A nanobody against the MgsA AAA+ ATPase C-terminal domain-containing protein

The surface this nanobody covers is a largely polar patch of helices and loops, with acidic and basic side chains scattered among histidines, prolines and a tryptophan. It belongs to a bacterial MgsA AAA+ ATPase C-terminal domain-containing protein. All structures and binding outcomes here are computed, with no experiment behind them.

Target: MPDDGYESNSEMQQIFSEDQRDRQPSNNEINWSVVDKADAARRIVTRKLLNGGKLHTGEDFERAAFVFQHGDTPDDYLLAHTLAMVAIARGQSSAIWIAAATLDRYLDSIHQPQIYGTQFHTKPDEPATQEPYNRGLISDAVRRQLGVPSQAAQEEQRKQSGAERPHP

Starting nanobody: QVQLVESGGGLVQPGGSLRLSCAASGFTILASEMIWVRQAPGKGPEWIAYIYGTIPEFRDDSTKGRFTISRDNAKNTLYLQMTSLKPEDTALYYCARLRPNRPNFSYRGPGTQVTVSS

This is the structural model for those sequences.
């Protein structure tokens, strides 16, 4: 499956580069209204590439997963998770993180407890929360295998300002 | 295009009631964290009521018994029902959309003025 003779799609590469560049500033410096518009446009083009059979490599599917992770609906997040699984199946081990994050975002979007702790909710002037969070489903040993921070490391992340937390 | 537009503010006597509306377009309220915020003259913004999923949260008990947050998913509209209004409730009221892992509002409306005065 991993080496089927295709090269990664150059348009998908450019889409992903723009997605990531938009997120390079500190979280509190990002103009989210501008980025959200760009994200929507990138989802449209990425869906056309998918429907047209233009994405082939694990790298292509990982890149597409990031684009849909930045969507607006539970279906966007489920699609992102599915694409991350395809990337892993094609040998793209770096997609393990986005597979965890997309499942958490999906669960969060349907108001169910997250599993890995990747989603932080912050009201103005309030501490961030990861709740609801089914912490007991997996151990720190399993978290380590997935590249997910330990419970202790996550607690330190929760205390930081939103500008310093991951937003994959 | 994402927009939030509040309405339903106005001048009301102490003890009165108002229902504020926040009409959303360009995204689905049901799938979003939504929050009501007010800002009185010369003061900083103060969140009042928050909803994500089915259970509302209120910043403090002084408004919890007087204010109700709800939404109509078919109309994609968020509501704040206010009763037993007091002069200290006088403020610009606006709704906002929050996203996980973001410290800033993604979008907010221009607000609707509520003035409680005899």
């Amino acid at each position: 499956m991993p080496d089927d003779g295709y090269e990664s799609n150059s348009e998908m590469q450019q889409i992903f580069s723009e997605d990531q560049r938009d997120r390079q500033p500190s979280n509190n410096e990002i103009n989210w209204s501008v980025v959200d518009k760009a994200d929507a446009a990138r989802r449209i083009v990425t869906r056309k590439l998918l429907n047209g059979g233009k994405l082939h490599t694990g790298e292509d599917f990982e890149r597409a997963a990031f684009v849909f992770q930045h969507g607006d609906t539970p279906d966007d997040y489920l699609l992102a998770h599915t694409l991350a699984m395809v990337a892993i199946a094609r040998g793209q081990s770096s997609a393990i993180w986005i597979a965890a994050a997309t499942l958490d975002r999906y669960l969060d979007s349907i108001h169910q407890p997250q599993i890995y702790g990747t989603q932080f909710h912050t009201k103005p002037d309030e501490p961030a929360t990861q709740e609801p969070y089914n912490r007991g489903l997996i151990s720190d040993a399993v978290r380590r295998q997935l590249g997910v921070p330990s419970q202790a490391a996550q607690e330190e992340q929760r205390k930081q300002s939103g500008a310093e937390r991951p937003h994959p | 295009q994402v927009q939030l537009v509040e309405s339903g503010g106005g001048l009301v006597q102490p003890g009165g009631s108002l229902r504020l509306s926040c009409a959303a377009s360009g995204f689905t309220i049901l799938a979003s964290e939504m929050i009501w915020v007010r800002q009185a003259p010369g003061k900083g913004p103060e969140w009042i009521a928050y909803i994500y999923g089915t259970i509302p949260e209120f910043r403090d008990d002084s408004t919890k018994g007087r204010f109700t947050i709800s939404r109509d998913n078919a109309k994609n509209t968020l509501y704040l029902q206010m009763t037993s209004l007091k002069p200290e409730d006088t403020a610009l009221y606006y709704c906002a959309r929050l996203r996980p892992n973001r410290p800033n509002f993604s979008y907010r409306g221009p607000g609707t003025q509520v003035t409680v005065s005899s």

Numbering is sequential along each chain, with no antibody scheme. At the start, the binder's CDR3 reaches target Trp32, Asp36, Asp72 and the loop around His121, while its CDR2 and framework meet target Asp108, Lys123 and Pro124. Each trial makes swaps in the incumbent, the best binder so far.

Trial 1, G53Y/F105L, ranks lower than the start. The new CDR2 tyrosine lies against target His111, which glycine only grazed, but the CDR3 leucine gives up most of phenylalanine's contact with target Pro124. Aromatic rings sit well on proline, so that loss may outweigh the gain.

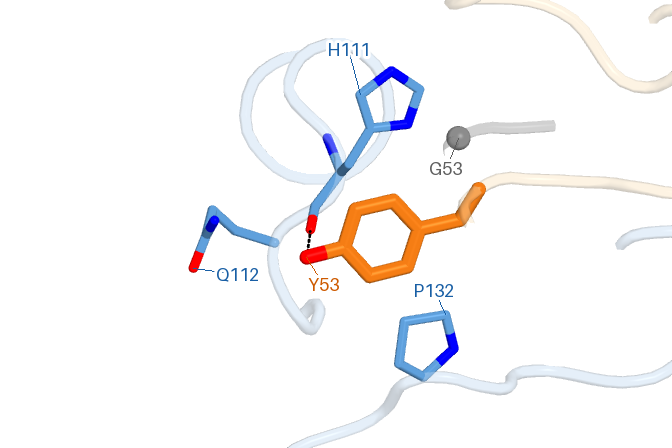
G53Y beside target His111, Gln112 and Pro132, with the old side chain gray, the new one orange and target residues blue. Here and below, any dashes link polar atoms that lie close in one sampled model; the description keeps to bonds found in a majority of the models.

Trial 2 makes R97K/L98I/R102L in CDR3, and predicted binding is far weaker. Binder Arg97 and Arg102 had formed salt bridges with target Asp72 and Asp36, respectively. Disturbing both could be costly, but the variant cannot be placed reliably, so its contacts are unknown.

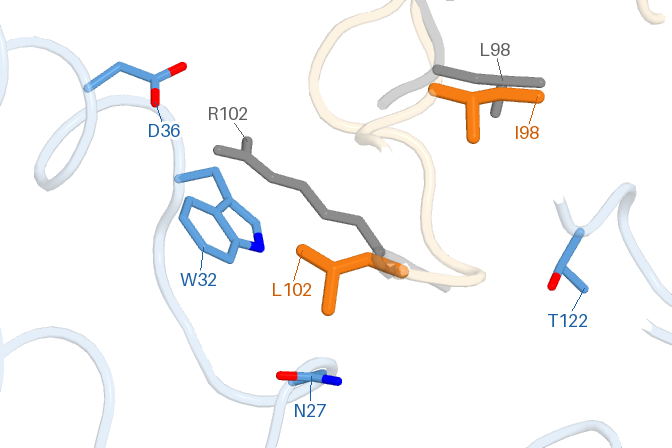
R102L and L98I with target Asn27, Trp32, Asp36 and Thr122.

With P100F/P103Y, trial 3 ranks far lower. The prolines had rested on target His121 and on target Asn27, Asn28 and Gly162. No dependable complex emerges; the larger rings may not fit, or CDR3 may need proline's stiffness.

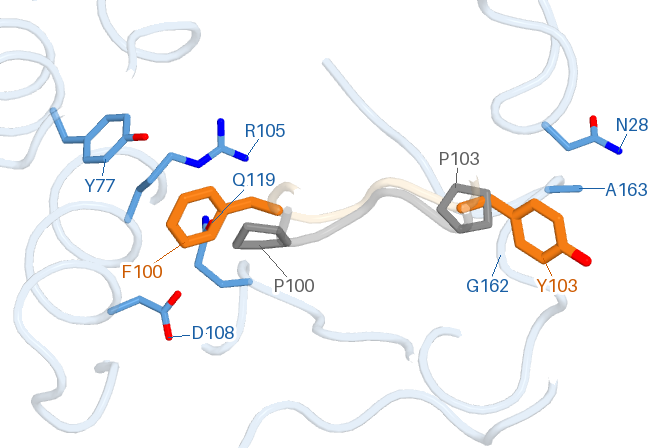
P100F and P103Y amid target residues including Asn28, Arg105, Gln119 and Gly162.

Trial 4, L30Q/Y50S, leaves predicted binding about the same, and the start stays. Binder position 30 bonds to target His111 through its backbone, which glutamine does equally well. Serine largely lets go of target Lys123, but binder Glu33 gains a salt bridge to that lysine, perhaps compensating.

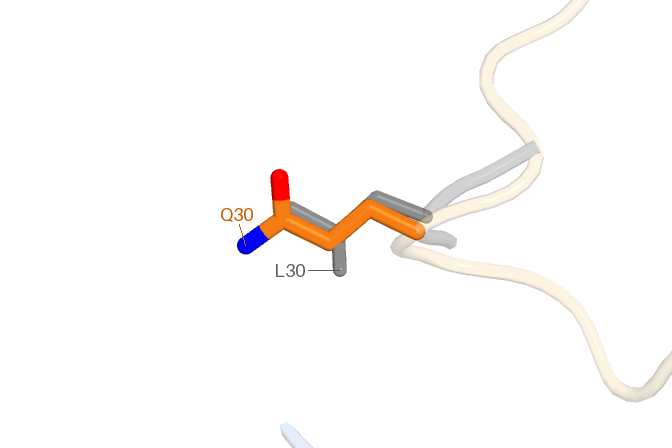
L30Q, with no target residue near enough to draw.

In trial 5, Y50D/Y52Q ranks level with the incumbent and is not kept. Binder Asp50 still lies against target Lys123. Gln52 retains hydrogen bonding to target Asp108 but loses the ring's packing there and on target His111 and His121. Neither CDR2 tyrosine seems essential.

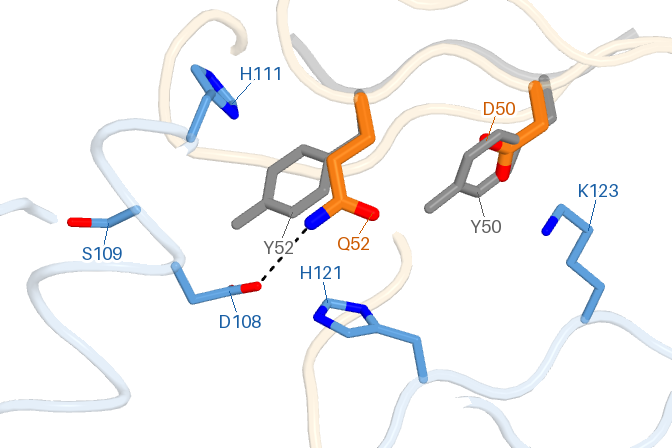
Y52Q and Y50D with target Asp108, His111, His121 and Lys123.

Trial 6, E33Q/P100E, is expected to reduce affinity sharply. Both original residues touched target His121, and the variant has no trustworthy placement. Binder Pro100 has now been replaced in two heavy losses, though never alone.

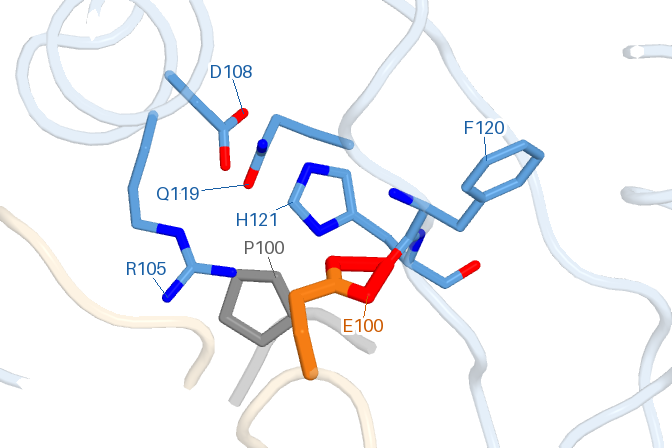
P100E near target Arg105, Asp108, Gln119 and His121.

Trial 7 brings Y52S/L98E/R102Y, and the modelled interaction gets stronger. Where leucine only brushed target Thr122, Glu98 hydrogen-bonds to that residue's backbone and to target His121. Tyr102 gives up arginine's salt bridge but removes a positive charge from beside target Arg23. It hydrogen-bonds to that arginine and the target His167 backbone, and nestles against both and target Ile30 and Trp32. These gains plausibly outweigh the bonds to target Asp108 lost with Ser52. All three swaps carry forward.

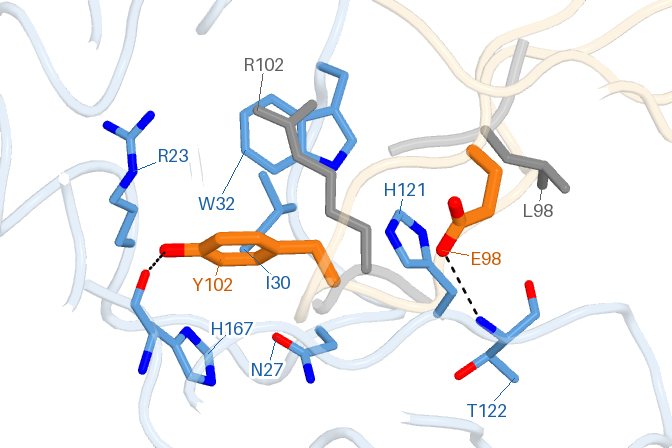
R102Y and L98E with target Arg23, Trp32, His121, Thr122 and His167.

Trial 8, R97H/Y102F/Y107L, is predicted to bind far worse than the new incumbent. His97 loses the salt bridge to target Asp72. Lacking a hydroxyl, Phe102 leaves target Arg23 and His167 and lies on target Trp32, Ser33 and Asp36. Leu107 sheds most of tyrosine's packing on target Trp32 and Ser33. Any of these could contribute.

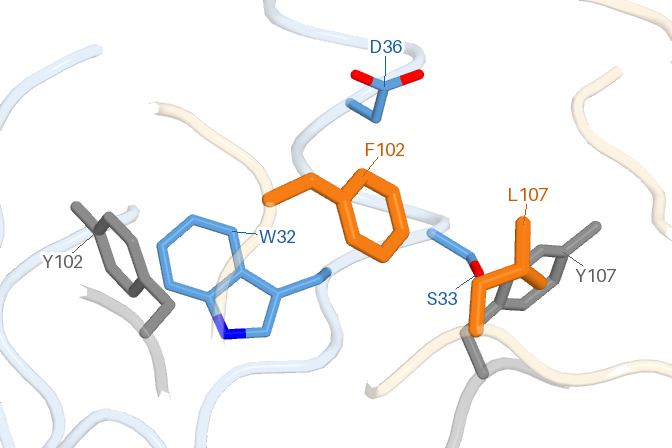
Y102F and Y107L by target Trp32, Ser33 and Asp36, with the old binder overlaid on the new pose.

For trial 9, L30I/Y102E/Y107H, predicted binding is weaker. Ile30 keeps the backbone bond to target His111, and His107 gains a hydrogen bond to target Asp36. Glu102, however, retains only target Trp32 from tyrosine's broad set of partners, which seems the likeliest cost.

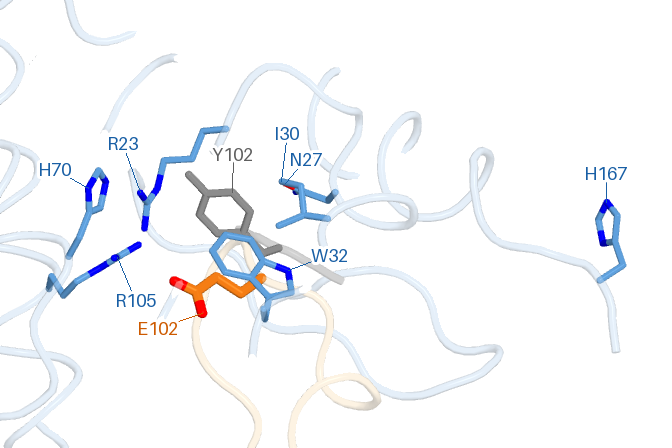
Y102E among target residues including Arg23, Ile30, Trp32 and His167.

Trial 10, A31V/Y50Q, ranks lower. Valine packs more fully than alanine against target Asp72 and Pro74, and glutamine stays on target Lys123. Meanwhile binder Leu30 loses its bond to target His111, and binder Ile35 leaves target Pro124. The branched valine may be nudging CDR1 out of position.

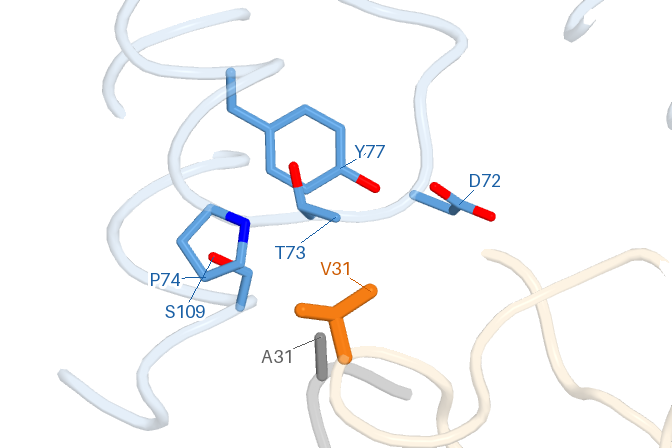
A31V beside target Asp72, Pro74 and Ser109.

Trial 11 makes P56S/E98L/N104G, with expected affinity essentially unchanged, so the incumbent stays. Position 56 has no lasting contact either way. Leu98 trades glutamate's hydrogen bonds for packing on target Lys123, and Gly104 drops asparagine's bonds to the backbone of target Asn27 and Ile30. New bonds from binder Glu33 to target His121 and from binder Tyr107 to the target Trp32 backbone may balance this.

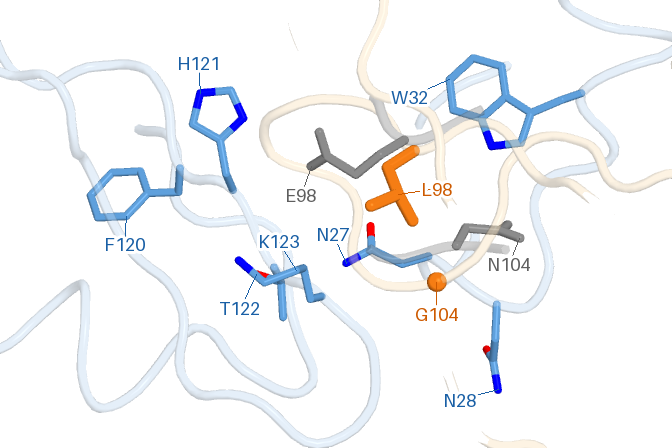
N104G and E98L with target Asn27, Trp32, His121 and Lys123.

With S32R/Y102A in trial 12, the modelled interaction gets much weaker. No reliable bound arrangement is found. Alanine could hardly fill tyrosine's place by target Ile30 and Trp32, and arginine may crowd a CDR1 spot where serine only skimmed target His111.

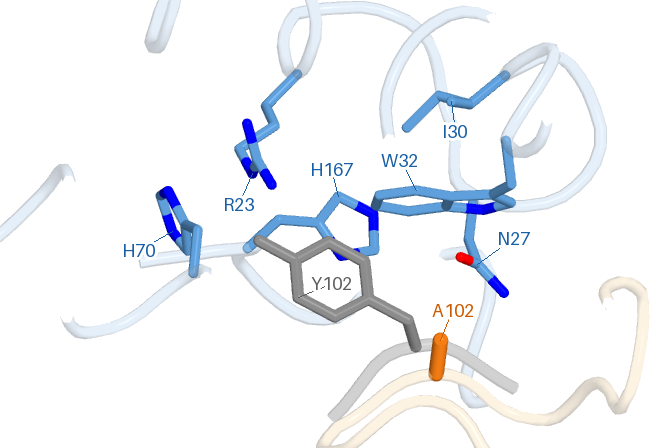
Y102A with target Arg23, Ile30, Trp32 and His167.

Trial 13, E33N/F105Y, is expected to enhance affinity. Asn33 removes a negative charge from beside target Asp108 and hydrogen-bonds to target His121. Tyr105 keeps a ring on target Pro124 and adds a hydrogen bond to the target Thr122 backbone. Both make chemical sense, though their shares cannot be separated, and both join the incumbent.

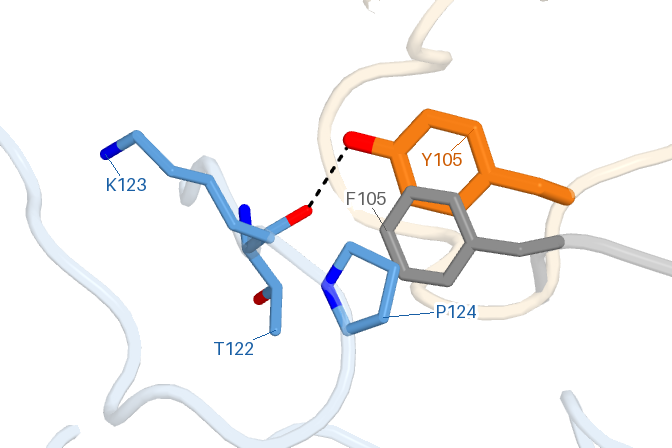
F105Y against target Thr122, Lys123 and Pro124.

In trial 14, A31S/I55R makes no real difference to the ranking and is set aside. Serine keeps alanine's contact with target Pro74 but not with target Ser109. Binder position 55 makes no persistent contact as either isoleucine or arginine.

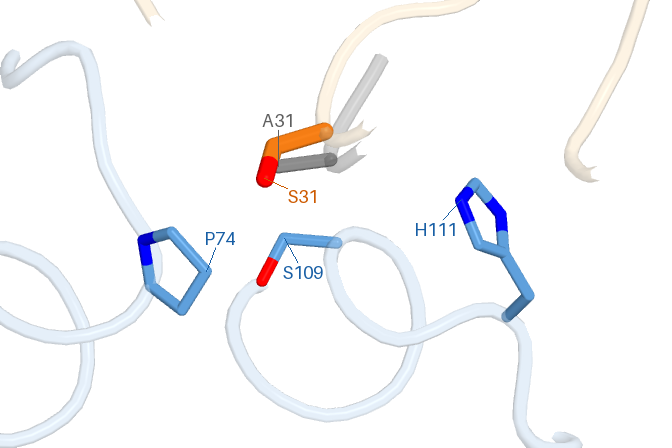
A31S near target Pro74, Ser109 and His111.

Trial 15, I29F/A31S, is predicted to bind better and becomes the incumbent. This time Ser31 rests on target Ser109 and hydrogen-bonds to its backbone, while binder Thr28 gains hydrogen bonds to target Asp72. Phe29, like the isoleucine before it, does not steadily touch the target. Since the same serine brought no gain alongside I55R, phenylalanine may be reshaping CDR1 from within.

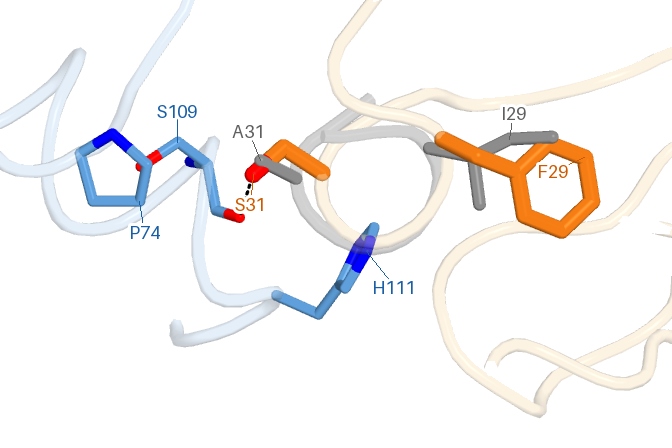
A31S and I29F with target Pro74, Ser109 and His111.

Trial 16 tries S31A/N33L/Y50F, and predicted binding is much weaker. Ala31 and Leu33 still touch target Ser109 and His121, respectively, but their side chains cannot hydrogen-bond. Phe50 lies on target Lys123 as tyrosine did. Binder Asn101 also loses hold of target Gln119, so lost polar contacts are a reasonable explanation.

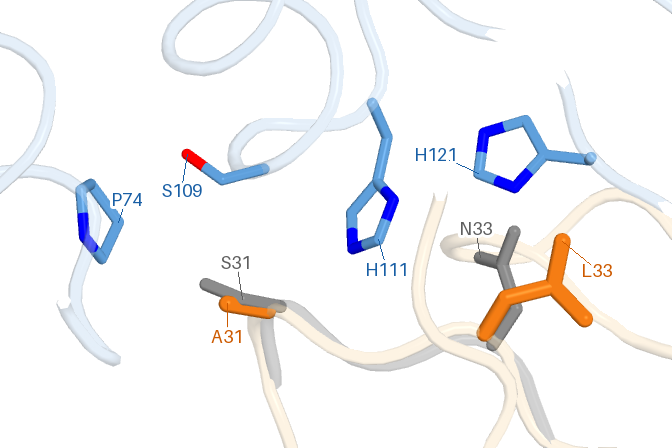
S31A and N33L with target Pro74, Ser109, His111 and His121.

Trial 17, N33E/E98L, ranks far lower. Glu33 still bonds to target His121, but Leu98 loses glutamate's bonds to target His121 and Thr122. Binder Asn101 and Tyr105 also lose theirs to target Gln119 and Thr122. The same Glu33 and Leu98 pairing was tolerated in trial 11, so the cost may lie in giving up Asn33 or depend on the surrounding swaps.

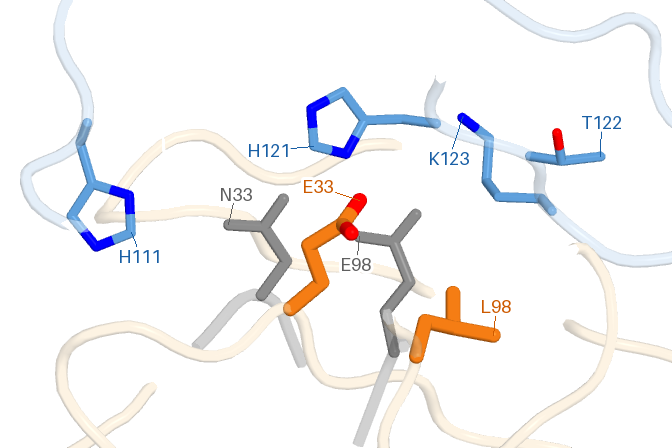
E98L and N33E with target His111, His121, Thr122 and Lys123.

The best design overall is that of trial 15. It carries I29F/A31S/E33N/Y52S/L98E/R102Y/F105Y, ranks far higher than the start and has a confidently predicted interface.

Final nanobody: QVQLVESGGGLVQPGGSLRLSCAASGFTFLSSNMIWVRQAPGKGPEWIAYISGTIPEFRDDSTKGRFTISRDNAKNTLYLQMTSLKPEDTALYYCARERPNYPNYSYRGPGTQVTVSS

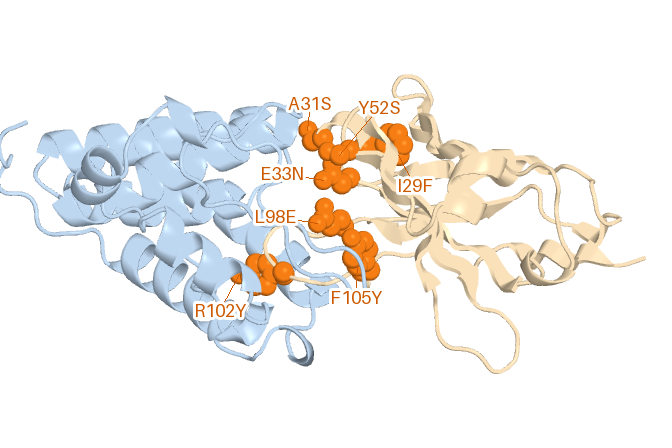
The whole final complex, with the target pale blue, the binder pale orange and side chains that differ from the start as orange spheres.

The predictions favor a binder that meets the target loop from Gln119 to Pro124 with hydrogen-bonding side chains: a neutral Asn33, Glu98, Asn101 and Tyr105, whose ring also covers the proline. Binder Trp47 and Glu57 add packing and a salt bridge at target Lys123. By target Ile30 and Trp32, they favor tyrosine at binder position 102, which in the final model contributes packing rather than hydrogen bonds, with binder Tyr107 nearby. Target Asp72 and Asp36 pair with binder Arg97 and Arg99, respectively. In CDR1, the favored combination is Phe29 with a small, polar Ser31.

The predictions argue against replacing binder Arg97, Tyr102 or the CDR3 prolines, against making positions 31 and 33 nonpolar, and against like charges beside target Arg23 or Asp108. Binder positions 52, 55 and 56 look more forgiving. Because every swap came with others, these preferences are inferences from combinations.